Mutating a nanobody against a four-helix bundle protein

The target is a four-helix bundle protein from Flavobacteriales, and the chain used here may be only one domain of it. The binder is a 117-residue nanobody.

Target sequence: MGLVYDLNLWKEAHQLVLEVYKTVDKFPKSEIFALSSQMKRCAVSVTANIVEGYKKQTKAHQIHFYNISDTSLEELKYYFILSKDLNYITEEEYKILISKSEEVGKMITGYIKHIKSK

Starting nanobody: EVQLVESGGGLVQPGGSLRLSCVGSGRTFSKYALGWYRQAPGQEPEFLARIYPKGGTLYADSVKGRFTISRDLAKSTVYLQMDYLKPEDTAVYYCNAVKPGTDDAAWGQGTQVTVSS

The two are predicted to dock like this:
């Protein structure tokens, strides 16, 4: 059993977290404890639940945490839409963030399918 | 300058519900992000919820699923529906209004919510 940090899923999710932190740094101060905070917590939840799922010993527990990660990822995509509509990010920045999020989502779905096929 | 007045606070039992209202001077309420914060004695203010001009909402994790923000633009009013109240929800509740992309906010004077048996 290898380290979770060697998984491509973890690496891509971690990079998404870093992009979210960088992106929200430029948001207005009025968002520090509102949108900015929620986006960072949501992004971290994606990766944290991948770590939790990787460590579980049963298929049911693994799938449970990967589903929580996937739900957090969908919530994060909503925040990207909101950020674009508020003009906090450009359309180009939005497309990059959504593309990275969809790649992570495909990997989570792939892991769930793999676990179910065992 | 927008003036905000909160109302609807009071004493409520654990597990109960309460609806706060915040009325503004605002003929332009539709252009503001409207939010609710709370502050317990000796603590820093805590963000709870925000509704943006186009209707998007945001909730702090501590209240997600229990609190609901809404607004009535015709009445220049923002609401906070609070369900399943707990003693730790006891605080002074403040509403605010800010135009998105600015750091300027108008604040109400607060309304006390006490959750106790």
């Amino acid at each position: 059993m290898g380290l979770v940090y060697d998984l491509n899923l973890w690496k891509e999710a971690h990079q998404l977290v870093l992009e979210v932190y960088k992106t929200v740094d430029k948001f207005p101060k009025s968002e520090i404890f509102a949108l900015s905070s929620q986006m960072k917590r949501c992004a971290v939840s994606v990766t944290a639940n991948i770590v939790e799922g990787y460590k579980k010993q049963t298929k049911a527990h693994q799938i449970h945490f990967y589903n929580i990660s996937d739900t957090s990822l969908e919530e994060l995509k909503y925040y990207f839409i909101l950020s674009k509509d508020l003009n906090y990010i450009t359309e180009e920045e939005y497309k990059i963030l959504i593309s990275k999020s969809e790649e992570v989502g495909k990997m989570i779905t792939g892991y769930i399918k793999h676990i179910k096929s065992k | 300058e927008v003036q905000l007045v909160e109302s609807g606070g009071g004493l409520v039992q654990p597990g109960g519900s309460l609806r706060l209202s915040c009325v503004g001077s605002g003929r332009t309420f539709s252009k503001y992000a409207l939010g609710w914060y709370r502050q317990a004695p000796g603590q820093e203010p805590e963000f709870l919820a925000r509704i943006y001009p186009k209707g998007g909402t945001l909730y702090a994790d501590s209240v997600k699923g229990r609190f609901t923000i809404s607004r009535d633009l015709a009445k220049s009013t923002v609401y906070l529906q609070m369900d399943y109240l707990k003693p730790e929800d006891t605080a002074v509740y403040y509403c605010n209004a800010v135009k998105p992309g600015t750091d300027d906010a108008a604040w109400g004077q607060g309304t006390q919510v006490t959750v106790s048996s």

Numbering is sequential along each chain and follows no antibody scheme. The site on the target comprises helical residues K29, S30, E31, L35, Q38, E75, Y78, Y79, L82 and L86, with P28, F33, A34 and Y88 in loops. All structures and binding changes here come from computer prediction, with nothing measured at the bench.

Each trial mutates the best design so far, called the incumbent, and is compared with it. Mutated positions always belong to the nanobody.

Trial 1. Y59→E, in CDR2, is predicted to impair binding. The backbone of Y59 hydrogen-bonds to target Q38, whereas the mutant cannot be placed reliably on the target. Glutamate could make the same backbone bond, so the cause may be its charge or the loss of a hydrophobic side chain. The starting design remains the incumbent.

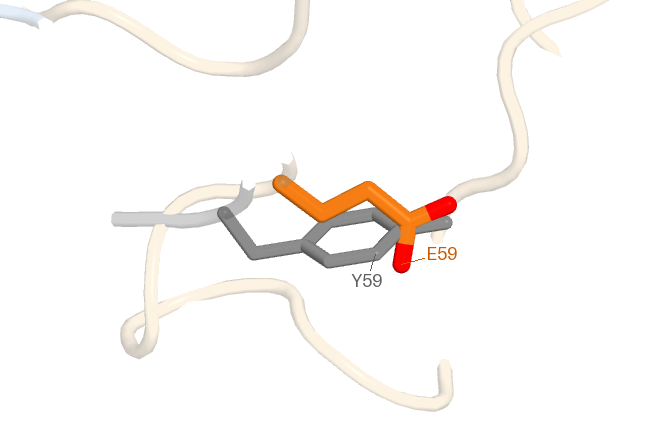
Y59→E, with no target residue near enough to draw; close-ups show the old side chain in gray, the new in orange and target residues in blue. In every panel, a dashed line is a polar contact in that particular model; some don't hold up in repeat predictions, and the text doesn't count them.

Trial 2. With R50→Q and L58→I, both in CDR2, computed binding goes up. R50 forms a salt bridge with target E31 and a hydrogen bond to the backbone of S30; the neutral Q50 simply hydrogen-bonds to E31. I58 keeps leucine's contacts with target A34, L35 and Y79 but leaves Q38, which also loses its hydrogen bond to nanobody D61. The contacts do not explain the gain, and neither mutation can be credited alone. Both enter the incumbent.

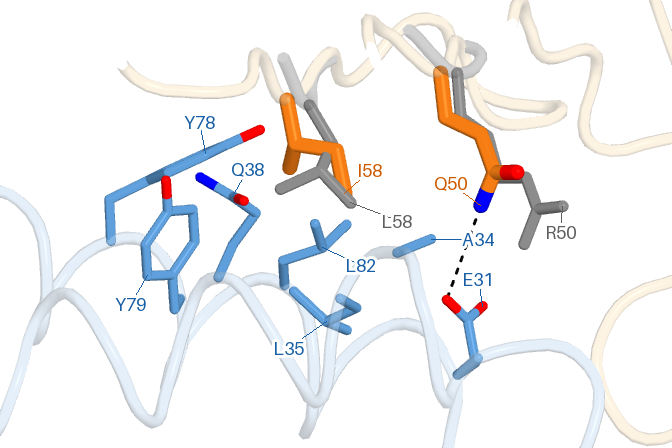
R50→Q and L58→I with target E31, A34, L35, Q38 and Y79.

Trial 3. Y52→L with I58→T, both in CDR2, is predicted to be strongly deleterious. In the incumbent, Y52 hydrogen-bonds to target E31 and lies against E31, L82 and L86, while I58 covers A34, L35 and Y79. The mutant has no dependable binding mode. Leucine lacks tyrosine's hydroxyl and threonine brings polarity to a hydrophobic patch, so either could be responsible. Both are dropped.

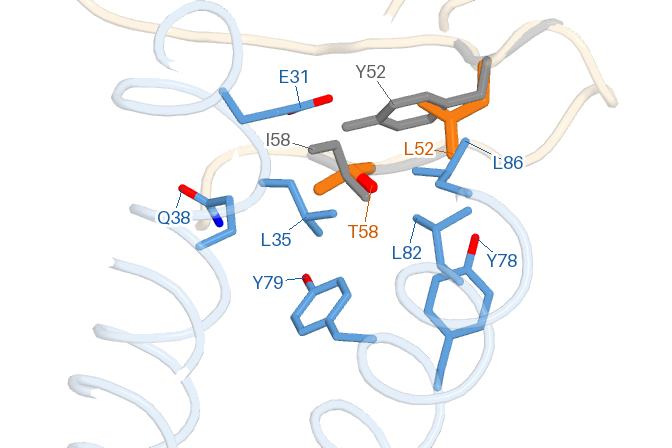
Y52→L and I58→T laid onto the earlier design's pose, with target E31, L35, Y79, L82 and L86.

Trial 4. When I58→W is paired with D103→G in CDR3, computed binding goes down sharply, and the model finds no convincing complex. Tryptophan may be too bulky for the space beside target A34, L35 and Y79. D103 only grazes target K29 and S30 at this stage, but glycine could loosen its loop, so the blame cannot be assigned. Neither is kept.

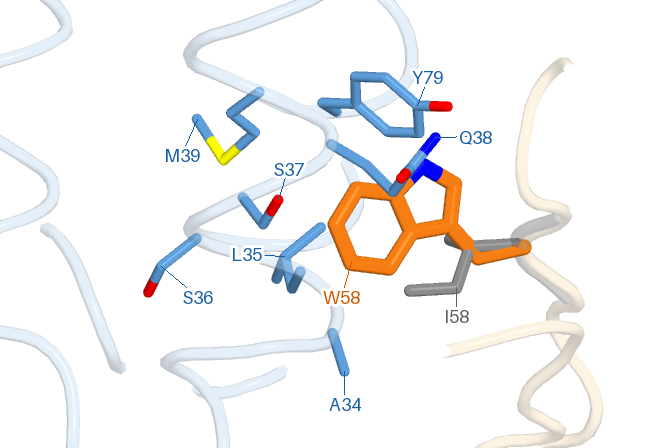
I58→W laid onto the earlier design's pose, with target A34, L35, Q38 and Y79.

Trial 5. T57→L, in CDR2, is predicted to be neutral. Threonine and leucine both hydrogen-bond to target Y78 through their backbone, which probably makes the side chain unimportant. The incumbent keeps T57.

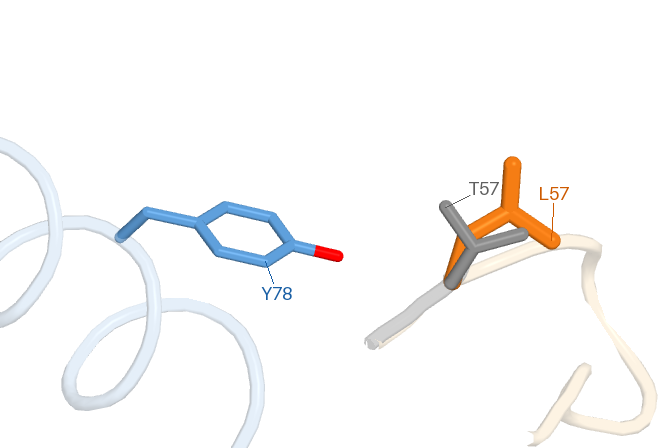
T57→L with target Y78.

Trial 6. D103→E leaves computed binding about the same. Where aspartate just brushes target K29 and S30, the longer glutamate hydrogen-bonds to their backbones and rests against K29. Extra modelled contacts do not always bring a predicted gain, and D103 stays.

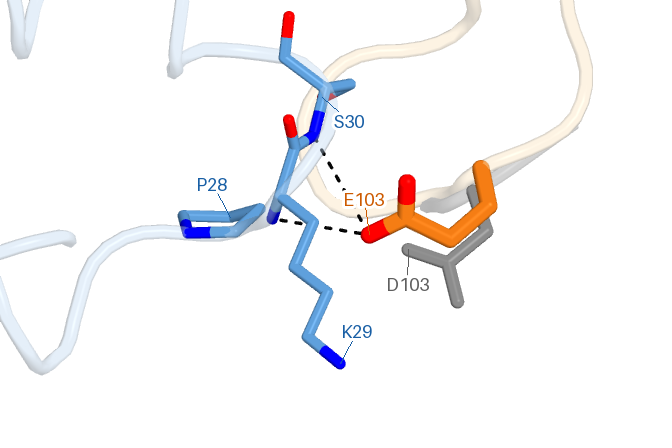
D103→E with target P28, K29 and S30.

Trial 7. V98→F, in CDR3, is predicted to improve binding greatly. Valine touches only target S30, while the phenylalanine ring covers both S30 and E31, and nanobody D103 gains a backbone hydrogen bond to S30. The larger side chain probably fills space that valine leaves open; even polar residues have carbon atoms on which a ring can rest. F98 joins the incumbent.

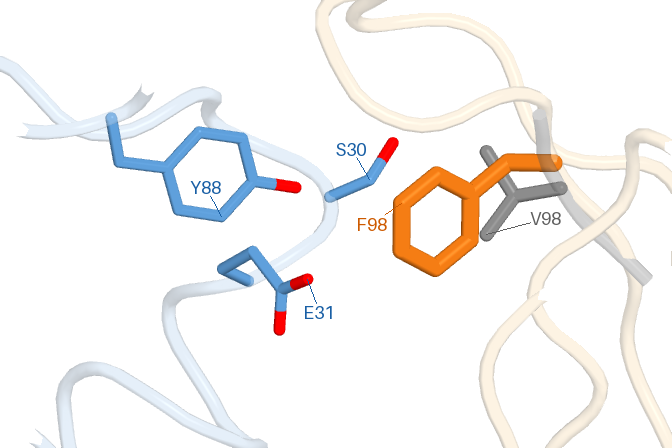
V98→F with target S30, E31 and Y88.

Trial 8. For T102→E, in CDR3, computed binding goes up. Both residues hydrogen-bond to target S30 through the backbone, and the glutamate side chain finds no partner. Nearby, nanobody G101 gains a backbone hydrogen bond to target Y88, while D103 loses its own to S30. A small adjustment of the loop may be the cause, though the contacts do not settle it. E102 is carried forward.

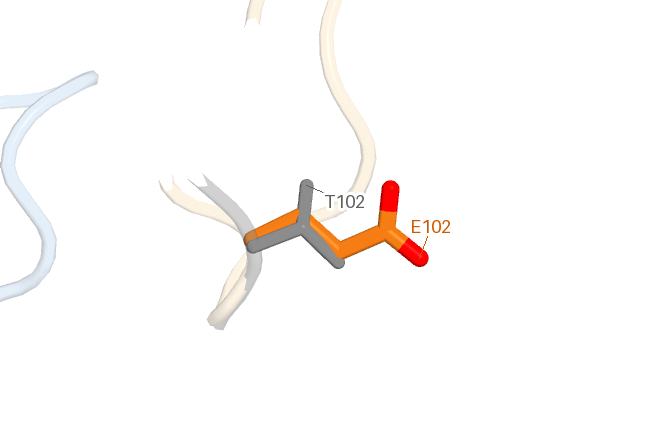
T102→E, with no target residue near enough to draw.

Trial 9. Together, I58→L and Y59→P are predicted to be harmful. Leucine adds target Q38 to the contacts with A34, L35 and Y79, proline retains the backbone hydrogen bond to Q38, and nanobody D103 shows its backbone bond to S30 again. These contacts do not account for the loss, and this trial cannot separate the two mutations. The incumbent stands.

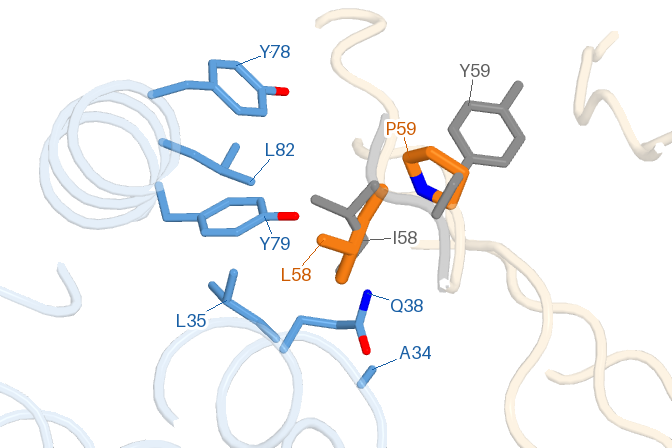
I58→L and Y59→P with target A34, L35, Q38 and Y79.

Trial 10. D104→E, in CDR3, is predicted to be harmless but brings no gain. Neither residue makes lasting contact with the target and the charge is unchanged, so little effect would be expected. D104 is retained.

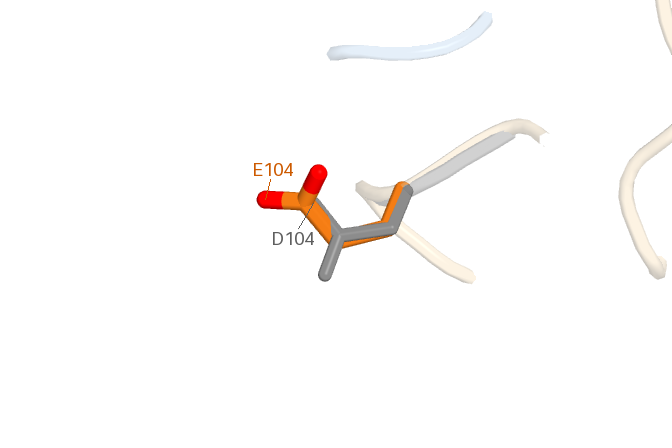
D104→E, with no target residue near enough to draw.

Trial 11. After Y59→I, computed binding is essentially unchanged. The backbone hydrogen bond to target Q38 persists, so the tyrosine ring appears dispensable. Set beside trial 1, this suggests that the position accepts another hydrophobic residue more readily than an acid. Y59 remains.

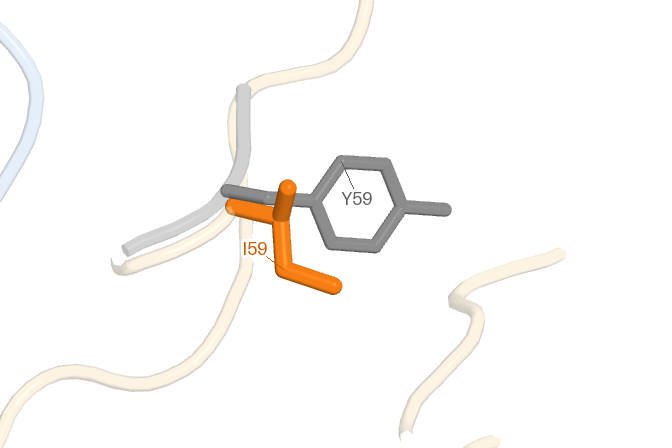
Y59→I, with no target residue near enough to draw.

Trial 12. Combining I58→L with F98→V is predicted to impair binding. Both restore starting residues. Valine keeps target S30 but gives up E31, reversing the packing gained in trial 7. Leucine again reaches target Q38, while framework residue F47 of the nanobody loses its contact there. Either mutation may contribute, and neither is adopted.

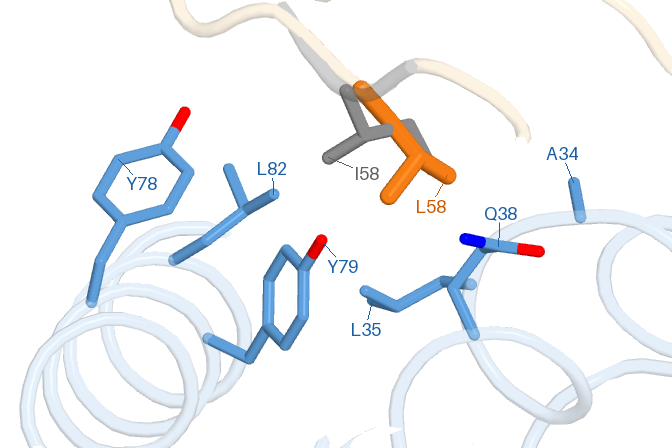
I58→L with target A34, L35, Q38 and Y79.

Trial 13. With D103→S, computed binding goes down. In this model of the incumbent, D103 lies against target K29, hydrogen-bonds to its backbone and shares a backbone hydrogen bond with S30, a bond that comes and goes between models. Serine scarcely reaches either residue. Since glutamate is tolerated in trial 6, the position probably benefits from a longer, acidic side chain beside the lysine. D103 is kept.

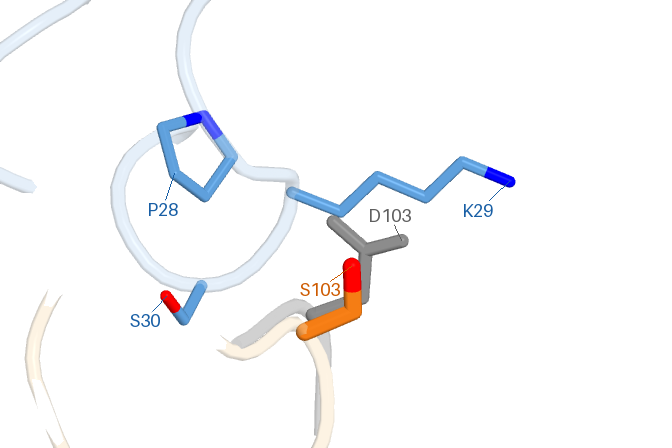
D103→S with target P28, K29 and S30.

Trial 14. Y52→H plus D103→R is predicted to be very harmful, and no credible complex emerges. Histidine is shorter and more polar than tyrosine and may fail to span target E31, L82 and L86. Arginine replaces an acid with a positive charge next to target K29. Both explanations are plausible, and the incumbent is unchanged.

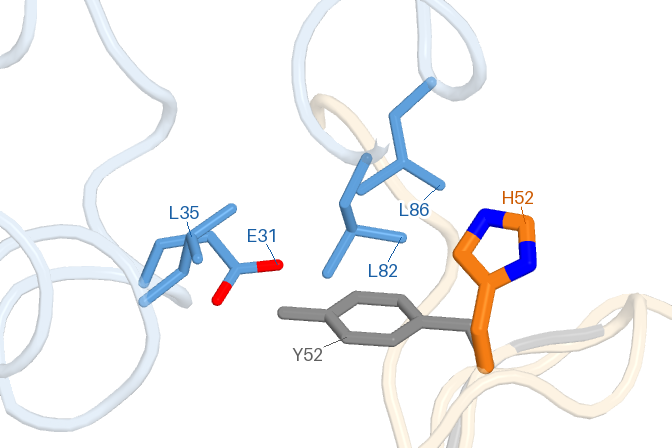
Y52→H laid onto the earlier design's pose, with target E31, L35, L82 and L86.

Trial 15. Y52→W is predicted to impair binding severely. The mutant has no trustworthy placement on the target, and this time position 52 alone is responsible. Tryptophan is aromatic, but it is wider and lacks the hydroxyl. The likely lesson, consistent with the leucine and histidine variants, is that tyrosine has the right shape to bond with target E31 while resting on L82 and L86. Y52 stays.

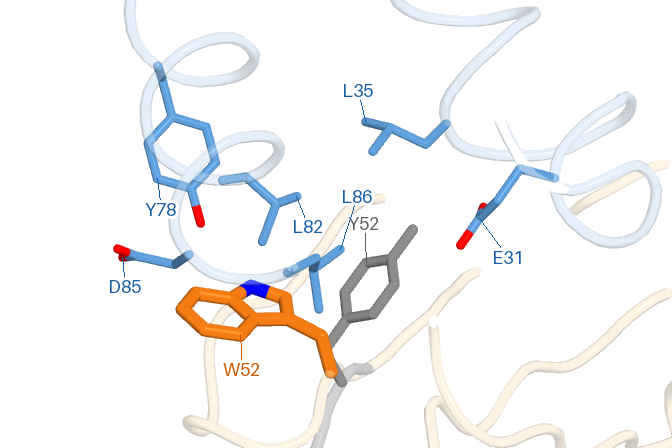
Y52→W with target E31, L35, Y78, L82, D85 and L86.

Trial 16. I58→L, on its own, is predicted to be deleterious. Leucine keeps target A34, L35 and Y79 and adds Q38, but nanobody F47 loses Q38, as in trial 12. The two isomers differ only in branching, so isoleucine probably fits this patch better. That preference may contribute to the outcomes of trials 2, 9 and 12. The incumbent retains I58.

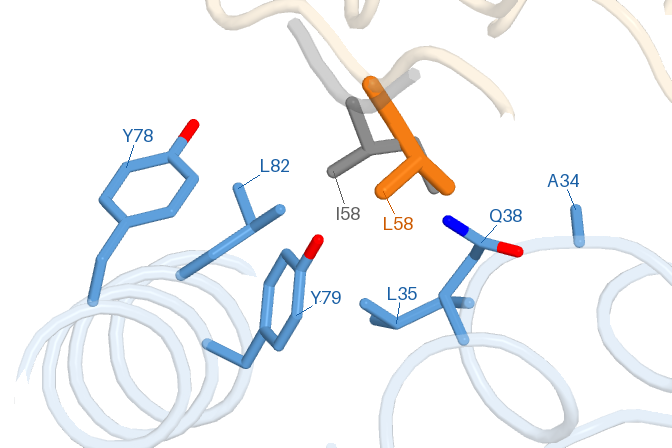
I58→L with target A34, L35, Q38, Y78, Y79 and L82.

Trial 17. Computed binding goes down with F98→L. Like valine, leucine touches target S30 but misses E31. Hydrophobicity alone therefore seems insufficient, and the reach of the flat ring is probably what counts. F98 remains.

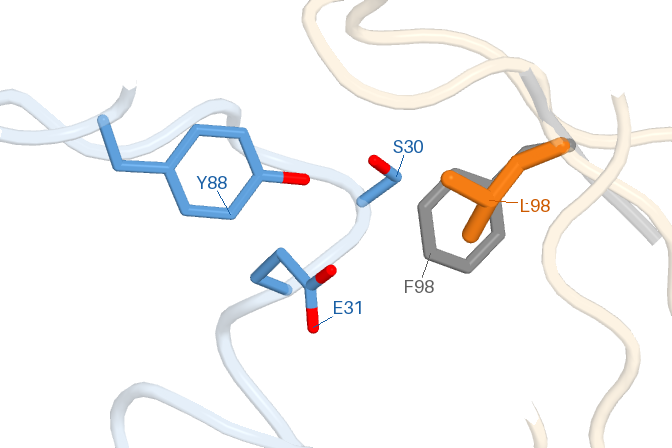
F98→L with target S30, E31 and Y88.

Trial 18. T57→E is predicted to be neutral. The backbone hydrogen bond to target Y78 survives, as it does with leucine. Tolerance of both a hydrophobic and a charged residue supports a mainly backbone role, and T57 is left in place.

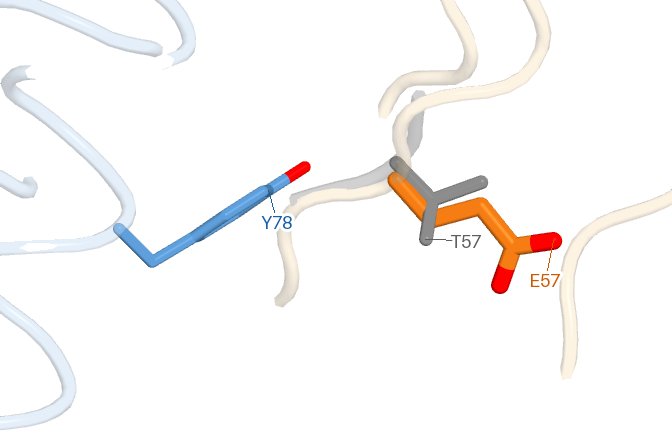
T57→E with target Y78.

Trial 19. G56→L, in CDR2, makes no real difference to computed binding. Glycine lightly touches target Y78, whereas leucine settles against L82. There appears to be room for a side chain, but the new contact brings no predicted advantage, so G56 stays.

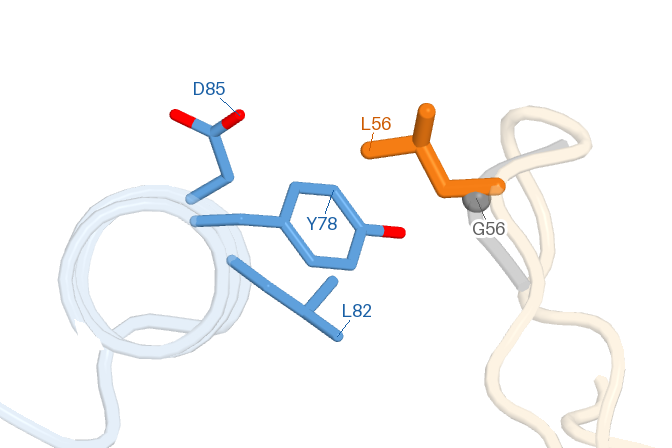
G56→L with target Y78, L82 and D85.

The best design overall is the incumbent from trial 8, carrying R50→Q, L58→I, V98→F and T102→E. Its interface is modelled with confidence, and its predicted binding is far better than that of the starting nanobody.

Final nanobody: EVQLVESGGGLVQPGGSLRLSCVGSGRTFSKYALGWYRQAPGQEPEFLAQIYPKGGTIYADSVKGRFTISRDLAKSTVYLQMDYLKPEDTAVYYCNAFKPGEDDAAWGQGTQVTVSS

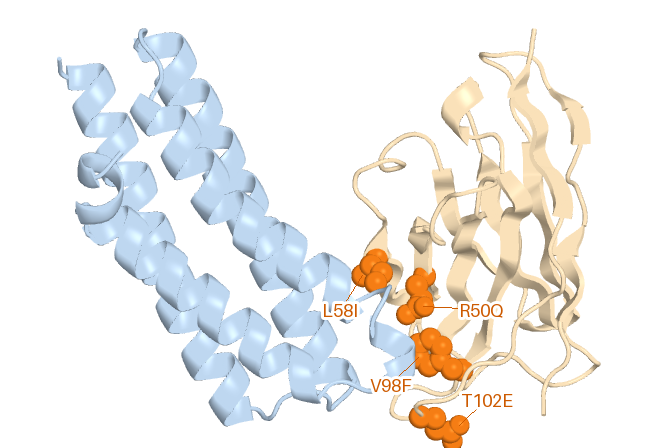
The whole final complex, with the target in pale blue, the nanobody in pale orange and side chains that differ from the start as orange spheres.

Against this target, the predictions favor closely fitting side chains at three nanobody positions. Position 52 wants tyrosine, which hydrogen-bonds to target E31 and packs against L82 and L86. Position 58 wants isoleucine on target A34, L35 and Y79, and position 98 wants phenylalanine over target S30 and E31.

Around that core, the predictions favor an acid at nanobody position 103, beside target K29, and glutamate over threonine at 102. Glutamine serves at 50 as a partner for target E31, though it is never tested alone. Positions 57 and 59 bond through their backbones to target Y78 and Q38 and allow some side-chain variety, while 56 and 104 tolerate the substitutions tried. Also present, but untested, are nanobody F47 on target F33, A34 and Q38, P100 on L86 and Y88, and the salt bridge from K64 to target E75, which also has the like-charged nanobody D61 nearby.

The predictions argue against tryptophan at 52, leucine at 58, valine or leucine at 98, glutamate at 59 and serine at 103. Leucine or histidine at 52, threonine or tryptophan at 58, proline at 59 and glycine or arginine at 103 are suspect too, although each appears only alongside another mutation.